The target is a C2H2-type domain-containing protein from Aeropyrum, possibly just one domain of it: MAGSSIAARVARMAAFGEGLEEGDLSPHLAYAAAQVADLLKWETGVCPFCGRRLQSRRGYYIHLVRVHSGDIARLVDRVAERGASRRGL

The starting binder is an antibody Fv: VH: QVQLQQSGAELVRPGTSVKISCKASGYTFTNYLMGWVKQRPGHGLEWIGDIYPGDGDTNYNEKFKGKATLTADTSSSTAYMQLSSLTSEDSAVYFCATQSPFDDYWGQGTTLTVSS VL: DIQMTQSSSSFSVSLGDRTTITCKASEDIKKLLAWFQQKPGNAPRLLISGKGFRATGVPSRFSGSGSGKDYTLSITSLQTEDVATYYCQQYKSISRTFGGGTKLEIK

This is the structural model for those sequences.
């Protein structure tokens, strides 16, 4: 999956409602990415990570990628770990 | 290891001003809103406002416009709240806090007592 | 401002029991609501945010639900460490508002 990070994929899903892009993501990471995108879904323009109000879906996408890529990646990992732990019970 | 360290307790006279500090460490100070919350005994929590240190943009609860002024110094990673024209109604514990729907970090609180 | 109402100011609950705390918004807040716990002498801490997401370190016995104007925090198998005051906060608008708080006590 050259040229796309998991953070950028999640940001596109959150900002524009696009489906998960196919790639080399494992099924549990793909599921976690979709769950995080739903948590970050564009609704009021307020960024959940920092509280800034963004005026457009495109502005929100750019903001998530440029400012919060690390936060998104960590949240995906955290959701993936919770899912793996649940299945392991 | 995110930490928000607030300045110490203040005892002040009515009609004066006070400036409470909140020093942040362990995260990128400029990327997150710093919020301020007032708590009086028996009155619960009141949101005062927030500041985005990255550009200094502020939002205020209308009740606190003219009372509170929020600033940030990015070189020291410190947020400030100035409270002016103090009255006994301003006696409270004041918290600074980062806000995220996923995790939050709070200062320890600063007790302000306004007494004649 | 969006008004947040917690109709009960306090509950007395037995250890091990299930309890719920409710919060009503004056308008649809689209699940942009957070629950905070505060113990005496401490700062508040985030428990649950929109769509029921638990913050780091929050036990699974805490869960959040609701939509529109009506939201609940559920605590199952109450523990002694759960004695605290619980606040809801809406973050749909720029001007965030808290509910009045609900104090949870042990019978």
């Amino acid at each position: 999956m050259a040229g796309s990070s998991i953070a950028a994929r999640v940001a596109r899903m959150a900002a524009f409602g696009e489906g998960l892009e196919e790639g080399d993501l494992s099924p549990h990471l793909a599921y976690a990415a979709a769950q995080v995108a739903d948590l970050l879904k564009w609704e009021t323009g307020v960024c959940p990570f920092c509280g800034r109000r963004l005026q457009s879906r495109r502005g929100y996408y750019i903001h998530l990628v440029r400012v919060h890529s690390g936060d998104i990646a960590r949240l995906v990992d955290r959701v993936a770990e919770r899912g793996a732990s649940r299945r392991g019970l | 290891q995110v930490q928000l360290q607030q300045s110490g307790a203040e005892l002040v006279r009515p009609g004066t001003s006070v400036k409470i500090s909140c020093k942040a460490s362990g995260y990128t100070f400029t990327n997150y809103l710093m919020g301020w919350v007032k708590q009086r005994p028996g009155h619960g929590l009141e949101w005062i406002g927030d500041i985005y240190p990255g550009d200094g943009d502020t939002n205020y609860n209308e009740k606190f416009k003219g009372k509170a002024t929020l600033t940030a110094d990015t070189s020291s990673s410190t947020a400030y709240m100035q409270l002016s024209s103090l009255t006994s109604e301003d006696s409270a514990v004041y918290f600074c806090a980062t806000q995220s729907p996923f995790d939050d970090y709070w200062g320890q609180g600063t007790t302000l007592t306004v007494s004649s | 401002d969006i008004q947040m109402t917690q109709s009960s100011s306090s509950f007395s609950v037995s250890l091990g029991d299930r309890t719920t705390i409710t919060c009503k918004a004056s308008e649809d807040i689209k699940k942009l609501l957070a629950w905070f716990q505060q113990k005496p002498g401490n700062a508040p801490r985030l428990l649950i945010s929109g769509k029921g997401f638990r913050a780091t370190g929050v036990p699974s016995r805490f869960s959040g639900s609701g939509s529109g104007k009506d939201y609940t925090l559920s605590i199952t198998s109450l523990q002694t460490e759960d004695v605290a005051t619980y606040y809801c906060q809406q973050y749909k608008s720029i001007s965030r508002t808290f509910g009045g708080g609900t104090k949870l006590e042990i019978k």

The site combines a loop, including P48 through R53, with helices bearing D38, L39, D71, L75, R78 and R82. Binder residues are marked VH or VL and numbered sequentially along each chain; unmarked residues are the target's. All structures and binding outcomes here are computed, not measured. Each trial starts from the parent, the best design so far.

## Trial 1

Problem: Would swapping the parent for VH Y52F/D55Y with VL F53W/R96H improve predicted binding?

Solution: No, it is a major setback, with no reliable pose. The mutations disturb VH Y52 against C50 and R52, the VH D55 salt bridge to R52, and VL F53 against the helices. Their effects cannot be separated.

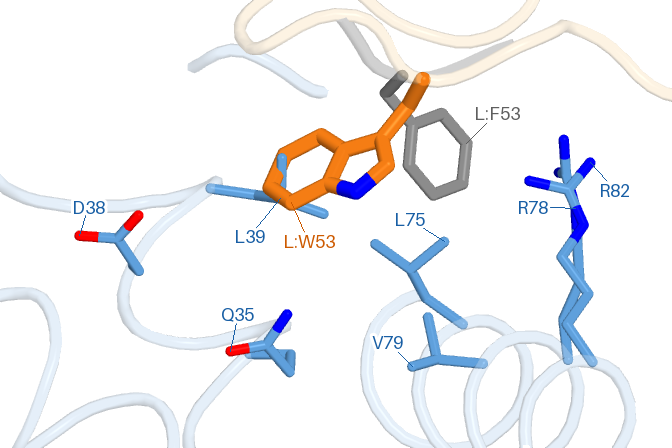
VL F53W overlaid on the parent's pose near L39, L75 and R78, with the old side chain gray, the new orange and target residues blue. In every panel, a dashed line is a polar contact in that particular model; some don't hold up in repeat predictions, and the text doesn't count them.

## Trial 2

Problem: Following VL R54L, how does the binder compare with the parent?

Solution: It is predicted to bind better and becomes the parent. This CDR-L2 position keeps its backbone hydrogen bond to R82 and adds one to R78. Removing a positive charge beside these arginines probably eases repulsion.

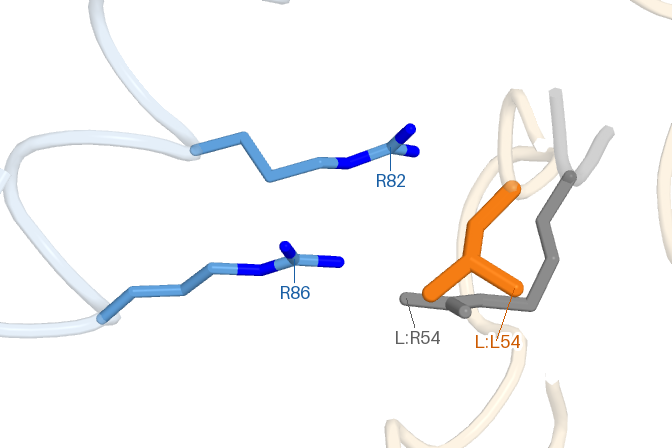
VL R54L beside R82 and R86.

## Trial 3

Problem: Does the VH L33R/P101V variant bind less well than the parent?

Solution: No, modelled binding improves, and both mutations are kept. VH L33 packed against C50; the arginine hydrogen-bonds to the backbones of C50 and G51, despite lying near the positive R53. In CDR-H3, valine still packs against P48 and adds a backbone hydrogen bond to it. VH D57 also gains a salt bridge to R53.

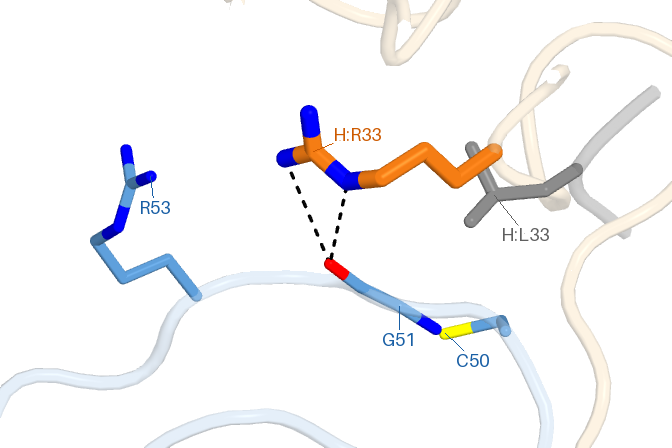
VH L33R with C50, G51 and R53.

## Trial 4

Problem: Is VH Y32E with VL F53L/L54S/A55G a neutral change?

Solution: No, it is predicted to be highly detrimental. VH Y32 rested on F49 and C50, whereas glutamate finds no stable contact. The smaller VL L53 keeps L39 but loses L75 and R78. Lost packing plausibly contributes, though no mutation is isolated.

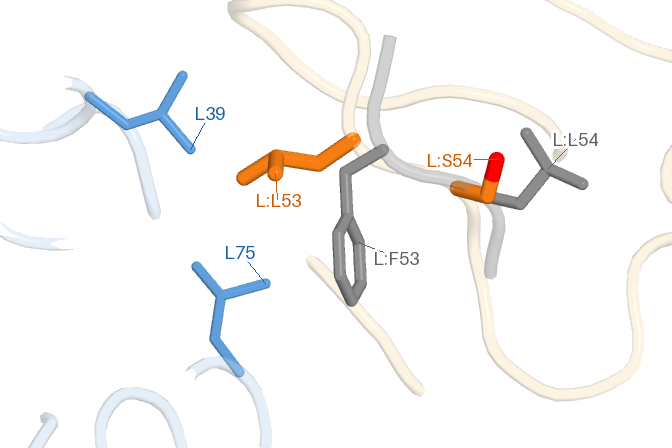
VL F53L/L54S near L39 and L75, with the parent overlaid on the new pose.

## Trial 5

Problem: Does VH F102M bring about stronger binding?

Solution: Yes, stronger binding is predicted, making this the parent. The CDR-H3 phenylalanine touched L39, L40, P48, F49 and L75; methionine lies against F49, D71 and L75. The pose shifts, bringing VH V101 onto L39, VH Y52 onto G51 and the VL K30 backbone to K41, while VL K51 releases D38. A flexible hydrophobic chain may let the neighbours settle better.

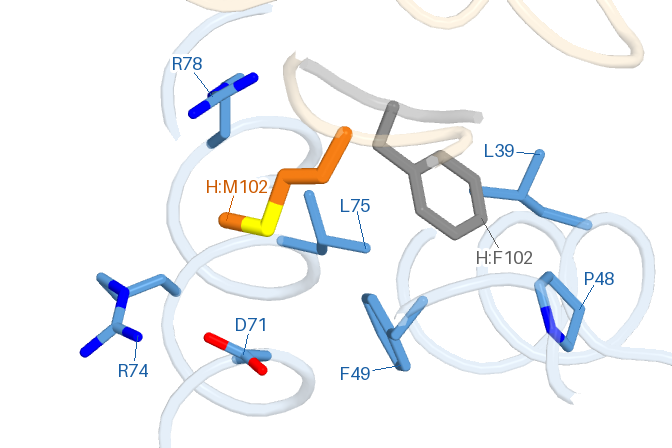
VH F102M among L39, P48, F49, D71 and L75.

## Trial 6

Problem: Would adopting VH Y52S improve our hit?

Solution: No, the prediction is a severe setback, without a dependable pose. The CDR-H2 tyrosine lay against G51 and R52, and serine is probably too small to replace that broad surface.

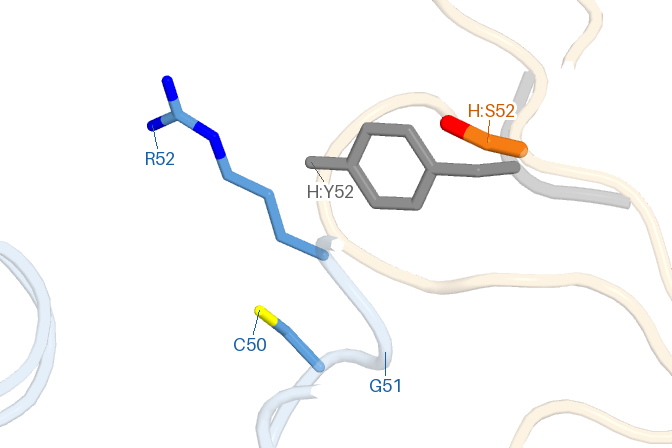
VH Y52S overlaid on the parent's pose beside C50, G51 and R52.

## Trial 7

Problem: How does binding compare after VH V101P?

Solution: It is computed to be far worse. Proline still packs against L39, P48 and F49, but the backbone hydrogen bond to P48 disappears, as does the bond from VH S100 to F49. Proline has no backbone NH to donate, which likely explains much of the loss.

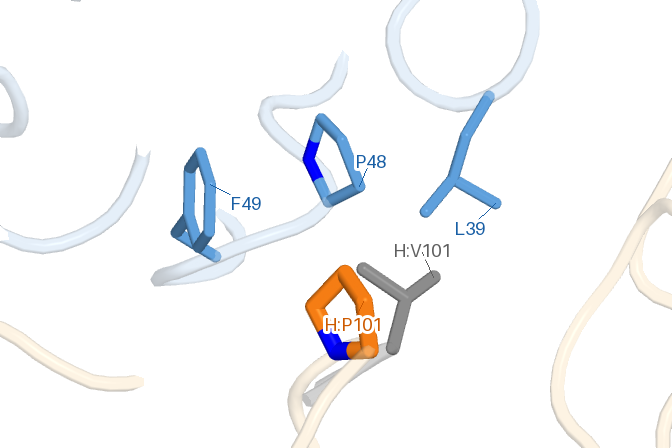
VH V101P against L39, P48 and F49.

## Trial 8

Problem: Does VH R33L/V101L/M102Q with VL L32A bind less well than the parent?

Solution: Yes, far less well in the prediction, and no trustworthy pose emerges. The mutations remove the arginine at G51, alter the hydrophobic CDR-H3 pair around F49, and trim the leucine against K41 and E43. Any of these could matter.

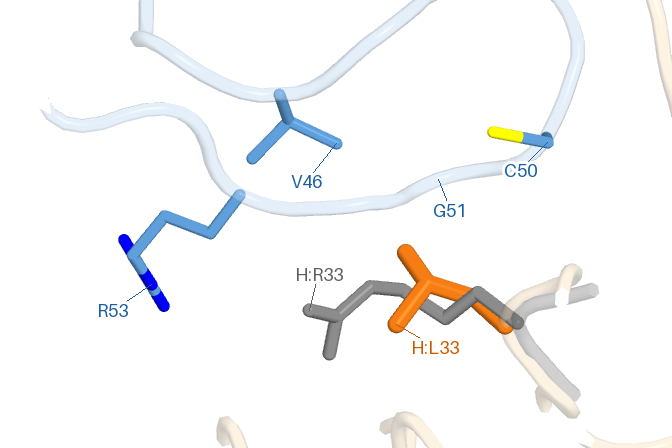
VH R33L overlaid on the parent's pose near C50, G51 and R53.

## Trial 9

Problem: Is VH N31T/S100R neutral for binding?

Solution: No, it is modelled as strongly detrimental. VH position 31 only grazes C50 either way. VH S100 hydrogen-bonded to the F49 backbone, while arginine merely brushes P48 and F49. That lost bond is the likelier cause, though both positions change.

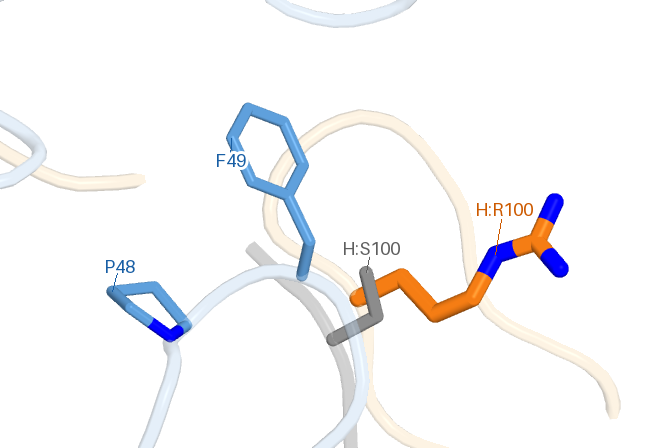
VH S100R near P48 and F49.

## Trial 10

Problem: Does VH N31E/Y32F/D57F with VL G50S strengthen binding?

Solution: No, predicted binding weakens sharply, leaving no credible pose. Phenylalanine cannot replace the VH D57 salt bridge to R53, but the other mutations, beside C50 and L39, may also contribute.

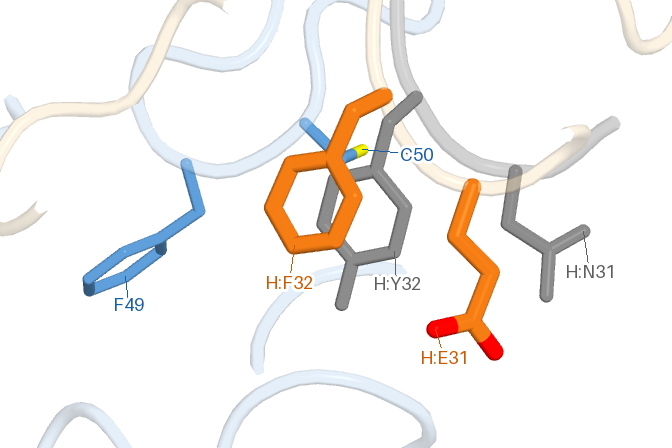
VH N31E/Y32F overlaid on the parent's pose near F49 and C50.

## Trial 11

Problem: Would trading the parent for VH M102F with VL L54R be an improvement?

Solution: No, it is a predicted setback. Phenylalanine regains L39, L40 and P48, but the pose shifts and VH V101 leaves L39, while VL R54 puts positive charge beside R82. Both reversions agree with trials 2 and 5.

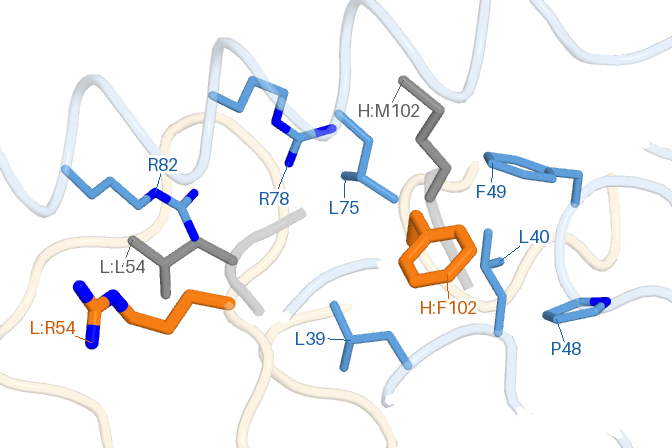
VH M102F and VL L54R with L39, F49, L75, R78 and R82.

## Trial 12

Problem: With VH S100Y, how does the binder compare?

Solution: It is expected to bind worse. Tyrosine loses serine's hydrogen bond to the F49 backbone and hardly reaches that residue. VL K51 gains salt bridges to D38 and E43, but VL K30 loses K41 and E43. Together with trial 9, this suggests the position suits a small hydrogen-bonding side chain.

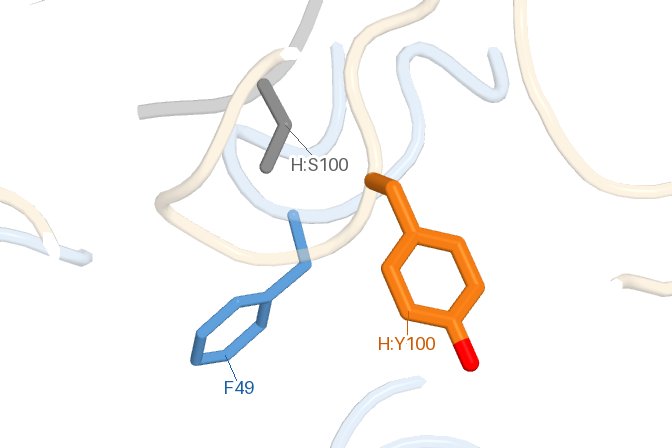
VH S100Y beside F49, with the parent overlaid on the new pose.

## Trial 13

Problem: Does VH Y52N with VL Y91F bind less well?

Solution: Yes, much less well by prediction, with no convincing pose. VL Y91 only skimmed L39 and T44. Given trial 6, losing VH Y52 against G51 and R52 is the stronger suspect.

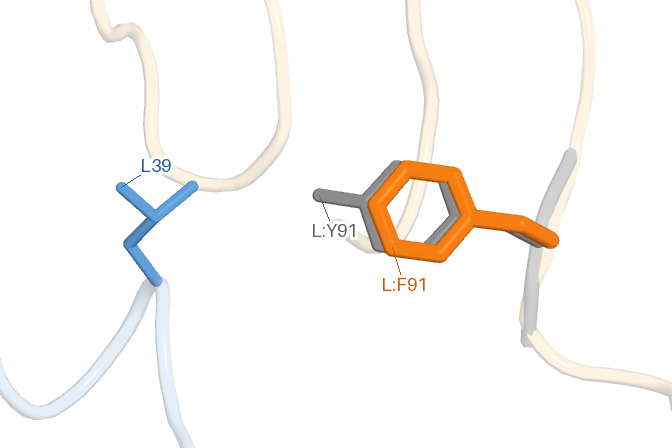
VL Y91F overlaid on the parent's pose near L39.

## Trial 14

Problem: Is VH N31I a neutral mutation?

Solution: No, it is computed to be detrimental. Both side chains make only glancing contact with C50 from CDR-H1, so the contacts do not explain the result.

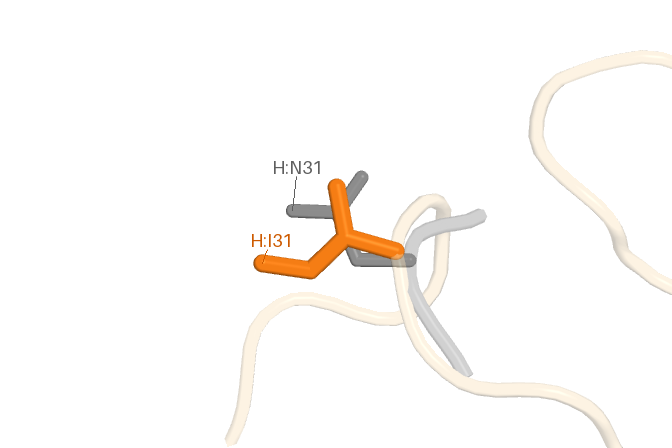
VH N31I, with no target residue close enough to draw.

## Trial 15

Problem: Does VH Y32Q with VL K31N/T56I/I94T yield stronger binding?

Solution: Yes, predicted binding strengthens, and this becomes the parent. Glutamine keeps tyrosine's packing on C50 and adds a hydrogen bond to the F49 backbone; its amide can donate where the glutamate of trial 4 could not. VL position 31 still grazes D38, VL I56 gives up a hydrogen bond to R78, and VL T94 stays against T44. The new bond may help, but credit belongs to the set.

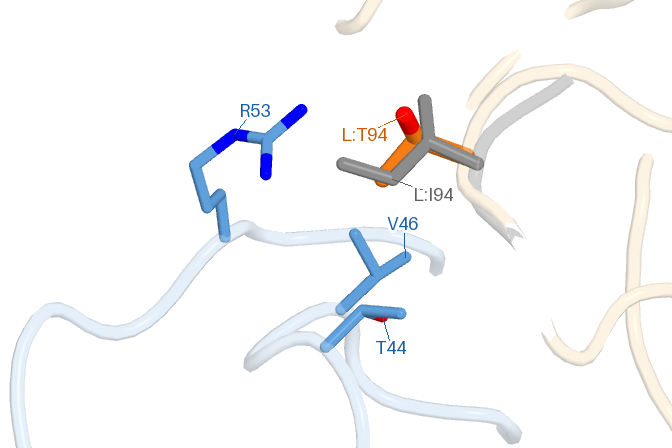
VL I94T with T44, V46 and R53.

## Trial 16

Problem: Would replacing the parent with VL S49K improve our hit?

Solution: No, the model predicts a setback. This framework position scarcely meets L39 before or after, while VH M102 loses D71. Lysine may disturb the neighbouring loops, but the contacts leave the cause unclear.

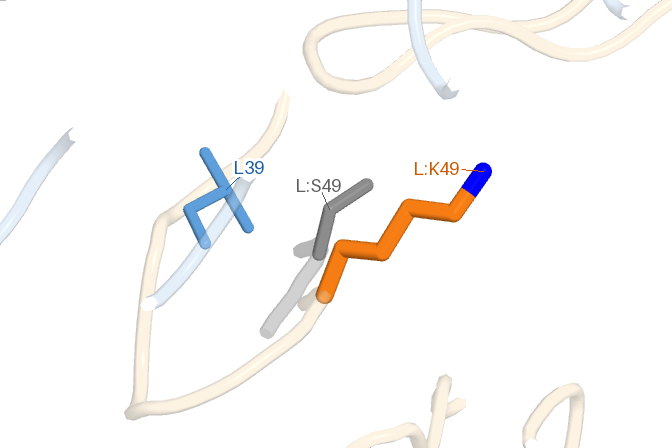
VL S49K near L39.

## What the target favors

The best design comes from trial 15 and carries VH Y32Q/L33R/P101V/F102M and VL K31N/R54L/T56I/I94T. It has a confidently modelled interface and is predicted to bind far better than the start.

Its sequence is: VH: QVQLQQSGAELVRPGTSVKISCKASGYTFTNQRMGWVKQRPGHGLEWIGDIYPGDGDTNYNEKFKGKATLTADTSSSTAYMQLSSLTSEDSAVYFCATQSVMDDYWGQGTTLTVSS VL: DIQMTQSSSSFSVSLGDRTTITCKASEDIKNLLAWFQQKPGNAPRLLISGKGFLAIGVPSRFSGSGSGKDYTLSITSLQTEDVATYYCQQYKSTSRTFGGGTKLEIK

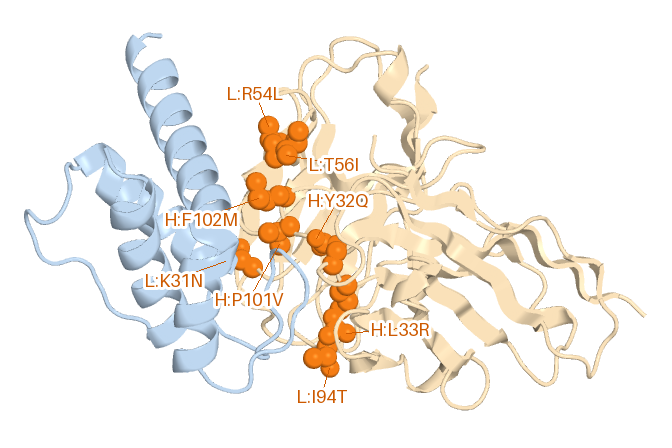
The final complex, with the target pale blue, the binder pale orange and mutated side chains as orange spheres.

The predictions favor hydrogen bonds to the target's backbone from P48 to G51, supplied by VH Q32, R33, a small S100 and the main chain of V101. Around these, they favor hydrophobic packing: flexible VH M102 against F49 and L75, VH V101 against L39, and VL F53 against V36, L39 and V79. Tyrosine is preferred at VH 52 over G51 and R52, and uncharged leucine at VL 54 near R78 and R82. Salt bridges from VH D57 to R53 and VL K30 to E43 flank the site, though neither is tested alone.

The predictions discourage proline at VH 101, bulk at VH 100, a small residue at VH 52, isoleucine at VH 31 and positive charge at VL 49 or 54. An added salt bridge is no guarantee: VL K51 gains one to D38 in several variants that lose a hydrogen bond to the loop backbone, and each is predicted to bind worse.